Side-chain replacements in a minibinder against a Tat pathway signal sequence domain protein

The target was a Tat pathway signal sequence domain protein from Lactobacillaceae.

Target sequence: MTLKNSLLIGTTALALGMVSGVSKPVNGQAATFSHYIRSHVWIRTTDGTQGGYHDKTTFTNRTATVRDKYLGTQVWRFYNLRKTNSRTYYANFRTINHGKKYPVKIQLRSKNTIWLVHKHFWHLKGNYTGNSNFGAVIFKRA

Starting binder: EDEDEEEEKENLREIIRLLRALEEAFDEKNYDKKEALKLYLKAIKKAGNNSAVYLFLFQARGFFDPPLNGKVKIDFEKAREIARELIDLVKELL

This is the structural model for those sequences.
Amino acid sequence: MTLKNSLLIGTTALALGMVSGVSKPVNGQAATFSHYIRSHVWIRTTDGTQGGYHDKTTFTNRTATVRDKYLGTQVWRFYNLRKTNSRTYYANFRTINHGKKYPVKIQLRSKNTIWLVHKHFWHLKGNYTGNSNFGAVIFKRA
Amino acid sequence: EDEDEEEEKENLREIIRLLRALEEAFDEKNYDKKEALKLYLKAIKKAGNNSAVYLFLFQARGFFDPPLNGKVKIDFEKAREIARELIDLVKELL
Repeated sequence: MTLKNSLLIGTTALALGMVSGVSKPVNGQAATFSHYIRSHVWIRTTDGTQGGYHDKTTFTNRTATVRDKYLGTQVWRFYNLRKTNSRTYYANFRTINHGKKYPVKIQLRSKNTIWLVHKHFWHLKGNYTGNSNFGAVIFKRA
Repeated sequence: EDEDEEEEKENLREIIRLLRALEEAFDEKNYDKKEALKLYLKAIKKAGNNSAVYLFLFQARGFFDPPLNGKVKIDFEKAREIARELIDLVKELL
């Protein structure tokens, strides 16, 4: 059994990243959100400690439909979406169809957790929990 | 151009004013949950076309509108601190 035999269609960046031992971000690996991410409903939480707001989010190829009790339904757009490994995406984020884009990282932290991380906080190395840490938007699988 | 940039800067200044009011609203003696939430929502709605500012405010909601499921108390000092950090972040864009 080899790593090549375990590769699945539809995750081209995964295959390239795992086989090549990627040592740098690959800007040419255009991607869509994985089928796994797109096939589930995700619930926004505050920071992972307080149970969240129960607002539902779903992903498409390059968007997220974010329902918010007070802000309504929004379609977030992820331009130049690219995948650096099986769990990590980078994009230029926009909340509406105009205005300034902003660099974000989207991480599937586990089967049940997505983090959306503002570039300002990329240096924090992964712990965005607790009352003193607001470096990520956290989504839990419904 | 210059007109769009100046309009954006005025928009950011208004967001800063709302965040200062939000900071002041987290005074334990005078705290009003509905008023604090109103200020937060005004600020994030005003940020809608600036994705960086929007995301800062969006992910900070838990400090200003915690899901109070009966056991978590509001940390007023932390909420004021986060409002100040948000003000500083928005000022960097001016």

All structures and effects described here were computed rather than measured, and real binding may differ.

Engineered into the starting binder, Asn49→Pro, Ala60→Phe and Leu89→Phe were predicted to loosen binding greatly. Proline, which has no amide hydrogen, lost the backbone hydrogen bond to the target's Lys100, and Phe60 lost alanine's contact with target Phe134. Phe89 reached the target's His118 and Phe121 as well as His120, but the binder moved out of position.

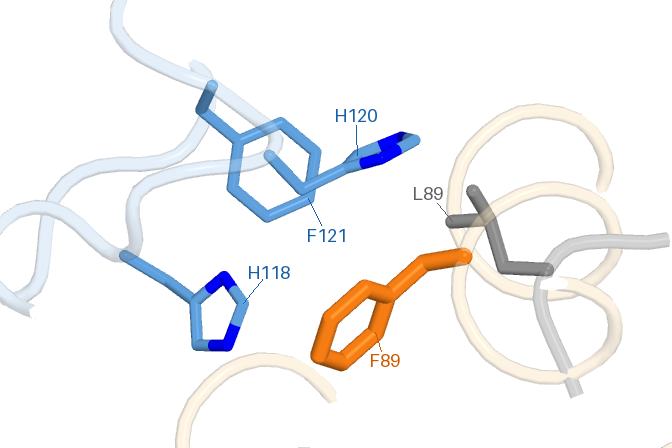
Leu89→Phe beside target His118, His120 and Phe121, with the old side chain gray, the new one orange and target residues blue. Throughout, dashed lines are the polar contacts of just the one model drawn; the description keeps to bonds found in a majority of the models.

With Asp2→Glu, Gly48→Gln and Phe58→Ala, the binder was expected to bind about as strongly as before. Position 2 stayed off the interface, and Gln48 kept the backbone bond to target Thr95. Ala58, in helix 3, traded contacts with the target's Arg44, Leu71, Trp76 and Val137 for a backbone bond to Arg44, suggesting that the ring was dispensable here. The starting design remained the incumbent.

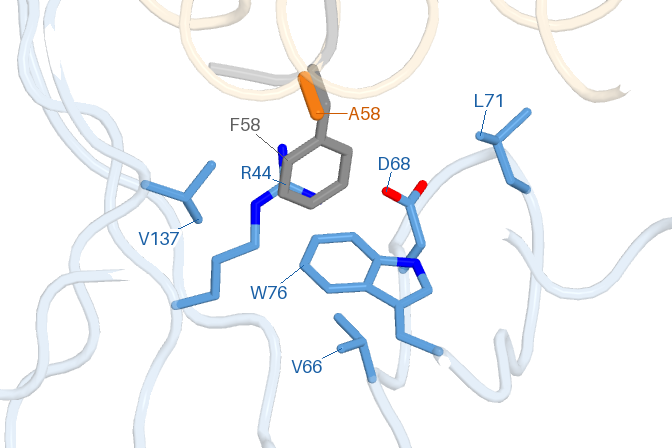
Phe58→Ala with target Arg44, Leu71, Trp76 and Val137.

For Leu37→Lys, Gln59→Ala and Leu89→Phe, the prediction was improved binding. Lys37, in helix 2, still lay against target Tyr70 and added a hydrogen bond to it. Ala59 gave up a bond to the target's Phe134 backbone but still touched Ala136. In helix 4, Phe89 met the target's Tyr102, His118 and His120, plausible partners for an aromatic ring. Credit could not be divided, and all three were carried forward in the new incumbent.

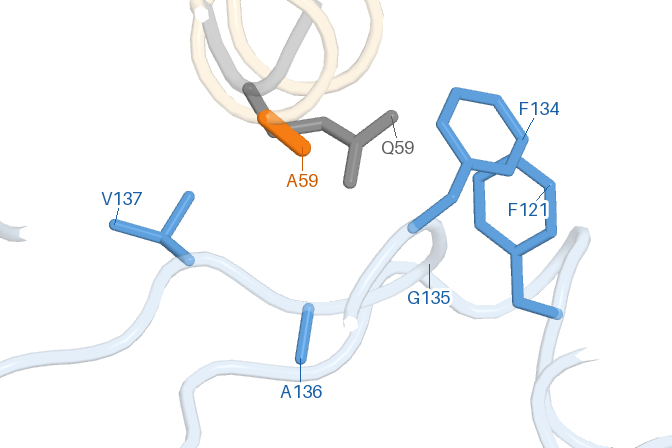
Gln59→Ala with target Phe134, Ala136 and Val137.

Introduced into this incumbent, Ala59→Pro, Glu85→Val and Phe89→Ala loosened modelled binding sharply. Val85 exchanged a hydrogen bond to target His120 for nonpolar contacts, and Ala89 no longer reached the target's Tyr102 or His118. Pro59 gained a backbone bond to target Asp47 but may have distorted helix 3, and the binder shifted.

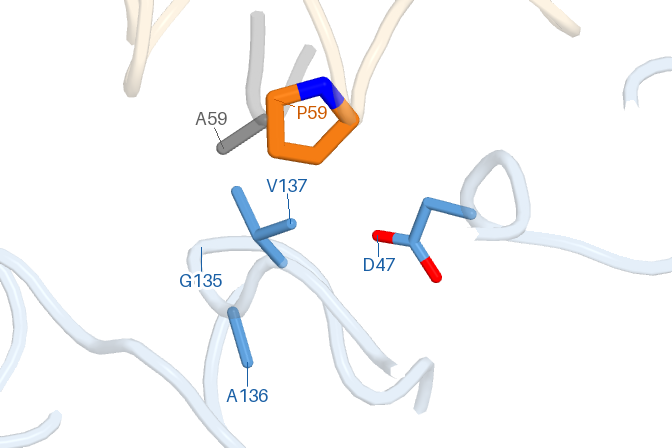
Ala59→Pro with target Asp47, Ala136 and Val137.

A variant carrying Lys37→Ser, Leu41→Asp and Leu55→Phe was expected to bind far less strongly. Ser37 lost the target's Tyr70, and Asp41 set a charge against that ring in place of a hydrophobic group. Phe55 kept leucine's partners, target Phe93, Leu116 and His118, and added Trp76 and Val137, so broader contact did not guarantee a better design.

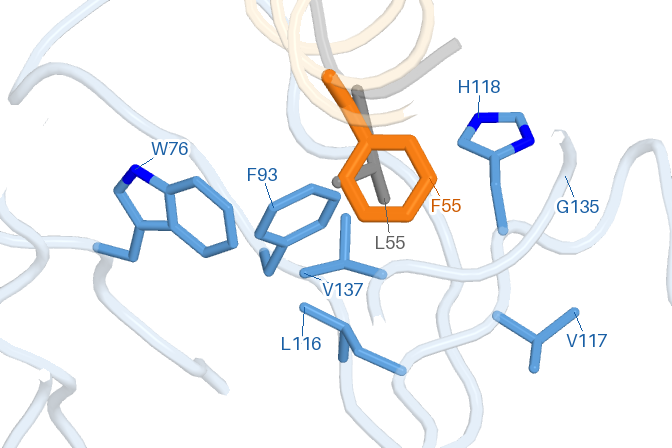
Leu55→Phe with target Trp76, Phe93, Leu116, His118 and Val137.

The computed result of Phe56→Ile, Arg61→Lys and Phe89→Tyr was poorer binding. Ile56 lost the target's His120. Lys61 preserved the salt bridge to target Asp68 but not the contacts with Tyr53, suggesting that arginine supplied more than charge. Tyr89 formed a hydrogen bond to target His118 while losing Tyr102.

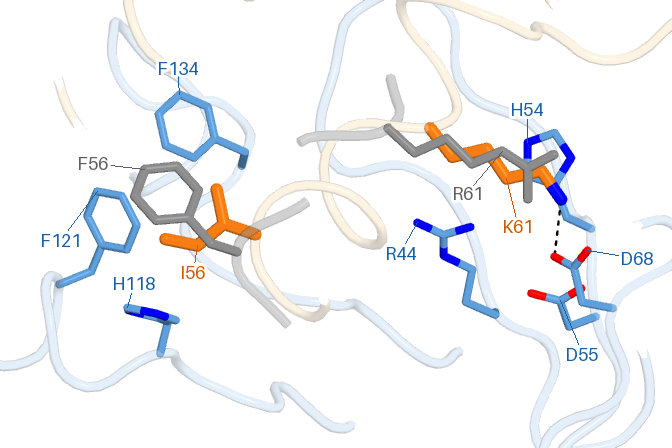
Arg61→Lys and Phe56→Ile with target Arg44, Asp68, His118, Phe121 and Phe134.

Built into the incumbent, Ala52→Ile, Tyr54→Trp and Asp75→Ser were predicted to weaken binding severely. Tyr54 had hydrogen-bonded to the target's Gln74 and rested against Trp76 and Thr95, whereas tryptophan only grazed other residues. Ile52 lost the backbone bond to target His118, and Ser75 the bond to target Asn131. The binder was displaced, perhaps by the added bulk in helix 3.

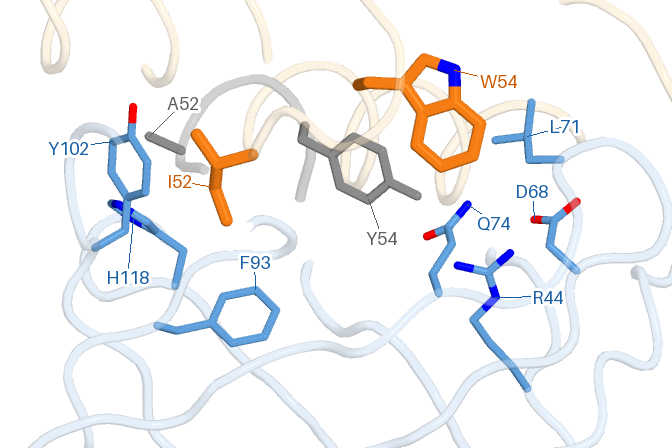
Tyr54→Trp and Ala52→Ile with target Gln74, Phe93, Tyr102 and His118.

Given Ser51→Leu, Arg61→Asp and Pro66→Ile, the binder was expected to bind much less strongly. It adopted a different orientation, in which neither Leu51 nor Ile66 made steady contact. Leucine could not reproduce serine's hydrogen bonds to the target backbone at Thr95 and Lys100. Asp61 lost the salt bridge to target Asp68, which would probably repel it.

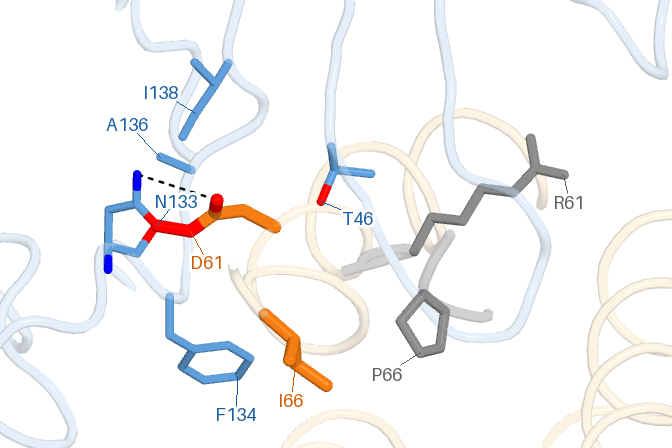
Arg61→Asp and Pro66→Ile with target Thr46, Asn133 and Phe134, the old binder being superimposed on the new pose.

For Leu41→Tyr, Phe63→Asn and Asp75→Glu, the model indicated poorer binding. Tyr41 extended from the target's Tyr70 to Leu71, but Asn63 lost the aromatic contact with target Phe134, and Glu75 did not keep the bond to target Asn131. These losses may have outweighed the gain.

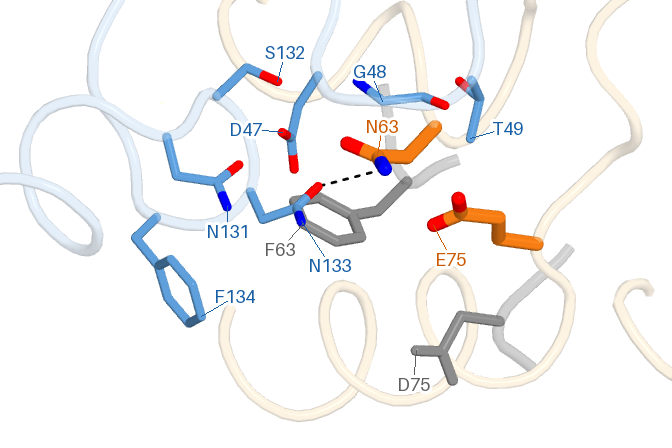
Phe63→Asn and Asp75→Glu with target Asn131, Ser132, Asn133 and Phe134.

Placed in the incumbent, Leu55→Met, Arg61→Phe and Pro67→Met greatly loosened predicted binding. Met55 retained leucine's partners and added target Val137. Phe61 still touched the target's Tyr53 but could not form a salt bridge with Asp68. Met67 lost proline's fit against target Thr46, Gly52 and Tyr53, and the binder's position changed.

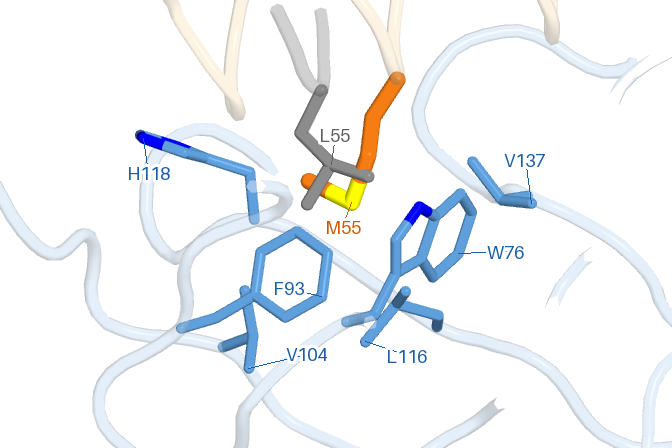
Leu55→Met with target Phe93, Leu116, His118 and Val137.

A variant with Leu55→Ile, Phe58→Val and Phe89→Leu was expected to bind far more weakly. Ile55 moved from the target's Leu116 and His118 to Trp76 and Val137, Val58 retained only target Arg44, and Leu89 only target His120. Because alanine had been tolerated at 58, loss of that ring was an insufficient explanation. Two β-branched residues may have suited helix 3 poorly, and the binder again shifted.

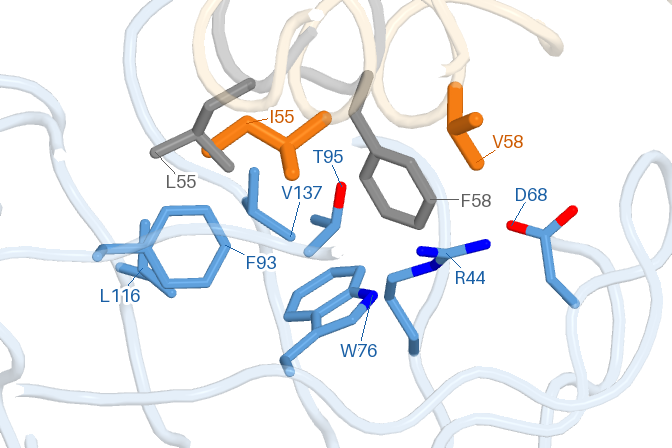
Leu55→Ile and Phe58→Val with target Arg44, Trp76, Phe93, Leu116 and Val137.

The prediction for Leu41→His, Ala52→His and Phe58→Ile was much poorer binding. His41 hydrogen-bonded to target Tyr70, and His52 to the target's Phe93, Lys100 and His118. However, Ile58 left its former partners for target Tyr53, and binder Lys37 lost Tyr70 as the complex rearranged. The new bonds may have come at the expense of overall fit.

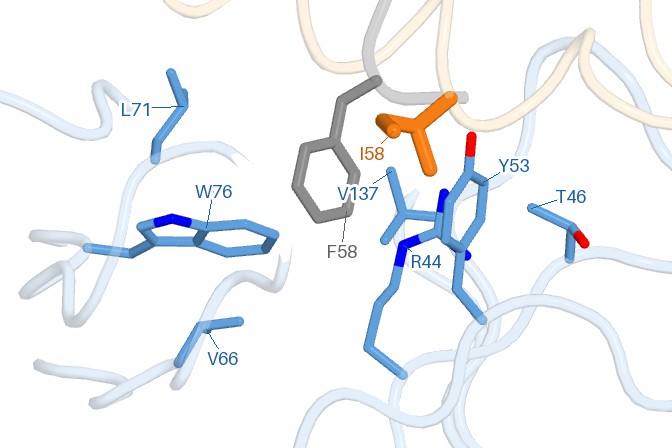
Phe58→Ile with target Arg44, Tyr53, Leu71, Trp76 and Val137.

Engineered into the incumbent, Ile44→Asn, Ala52→Leu and Phe56→Tyr were computed to loosen binding markedly. Asn44 placed a polar amide against the target's hydrophobic Leu71. Tyr56 bonded to the target backbone at His118 and Gly135 but lost His120. Leu52, like isoleucine before it, lost the backbone bond to target His118, hinting at limited room there.

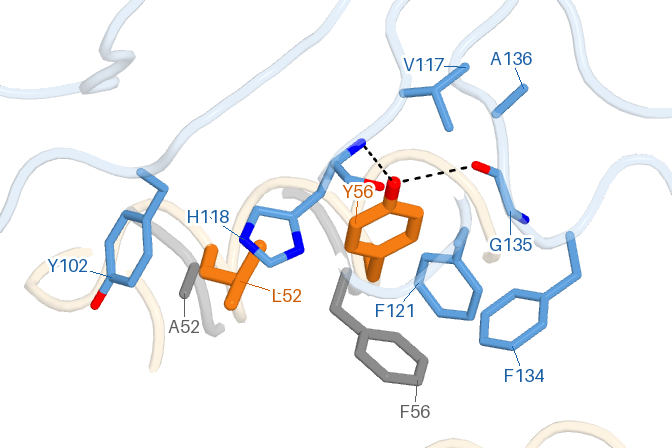
Phe56→Tyr and Ala52→Leu with target Tyr102, His118, Phe121, Phe134 and Gly135.

With Ala52→Gly, Phe56→Leu and Phe58→Asn, the binder was expected to bind less strongly. Gly52 kept the backbone bond to target His118 but no longer touched Tyr102. Leu56 lost target His120, as had the other replacements there. Asn58 hydrogen-bonded to the target's Arg44 while giving up Leu71 and Val137, so thinner hydrophobic contact was a plausible cause.

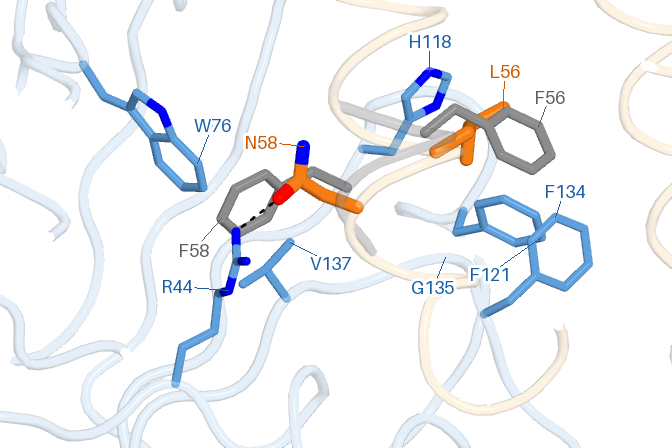
Phe58→Asn and Phe56→Leu with target Arg44, Trp76, His118, Phe121 and Val137.

The modelled outcome of Gly48→Thr, Asn49→Ile and Pro66→Phe was much poorer binding. Thr48 lost the backbone bond to target Thr95 that both glycine and glutamine had made, and Ile49 only brushed target Ile96. Phe66 gained contact with the target's Gln50 and Tyr53, but adjacent β-branched residues may have strained the turn after helix 2.

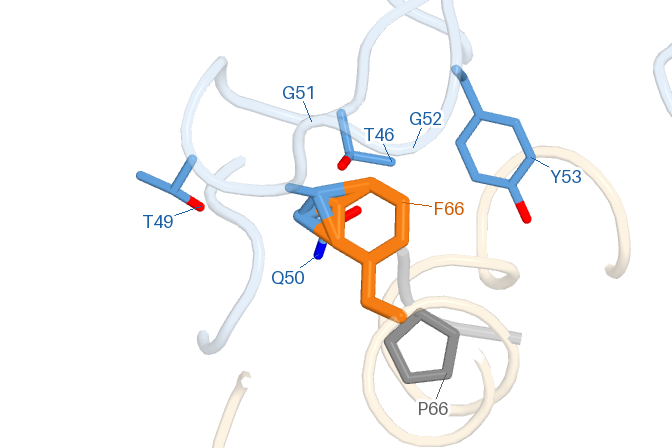
Pro66→Phe with target Gln50 and Tyr53.

Introduced into the incumbent, Glu1→Asp, Ser51→Gly and Ala52→Gly were predicted to tighten binding. Position 1 stayed clear of the target. Gly51 lost serine's contacts with the target's Phe93 and Thr95 but bonded backbone to backbone with Lys100, as binder Asn49 now did again. Gly52 kept its bond to target His118. Removing side chains may have let the start of helix 3 settle closer, although Gly52 had also appeared in a poorer variant. All three replacements were retained.

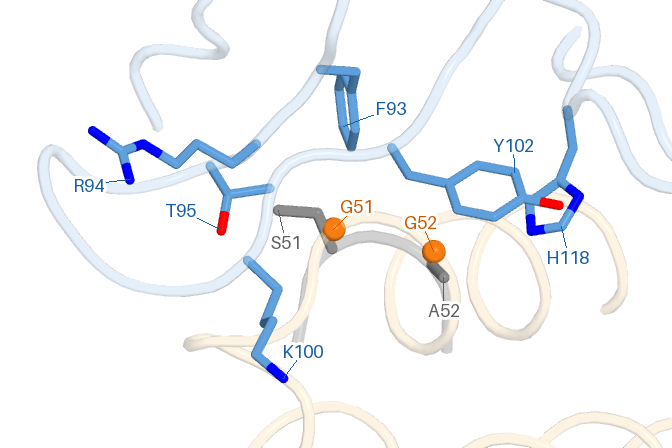
Ser51→Gly and Ala52→Gly with target Phe93, Thr95, Lys100, Tyr102 and His118.

This variant was the best overall, combining its three replacements with Leu37→Lys, Gln59→Ala and Leu89→Phe. Its interface was modelled with confidence, and it was predicted to bind better than the starting design.

Final binder: DDEDEEEEKENLREIIRLLRALEEAFDEKNYDKKEAKKLYLKAIKKAGNNGGVYLFLFAARGFFDPPLNGKVKIDFEKAREIARELIDFVKELL

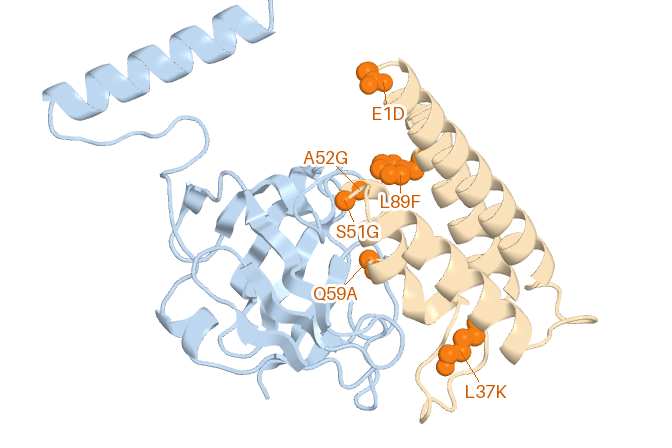
The whole final complex, with the target pale blue, the binder pale orange and side chains that differ from the start as orange spheres.

Although no replacement was tested alone, the predictions favored a binder built around helix 3, with glycines at 51 and 52 and backbone bonds from this region to the target's Thr95, Lys100 and His118. Further along, they favored Tyr54 at target Gln74 and Trp76, Leu55 at target Phe93 and Leu116, Phe56 and Phe63 around target Phe134, a small residue at 59, and Arg61 at target Asp68 and Tyr53. Position 58 accepted phenylalanine or alanine. On the flanks, the preferred design set Lys37 and hydrophobic residues at 41 and 44 against the target's Tyr70 and Leu71, and Phe89 against its Tyr102 and His118. The features to avoid, on these predictions, were bulk at 51 and 52, β-branching at 48, 49, 55 or 58, proline at 49 or 59, and loss of the positive charge at 61.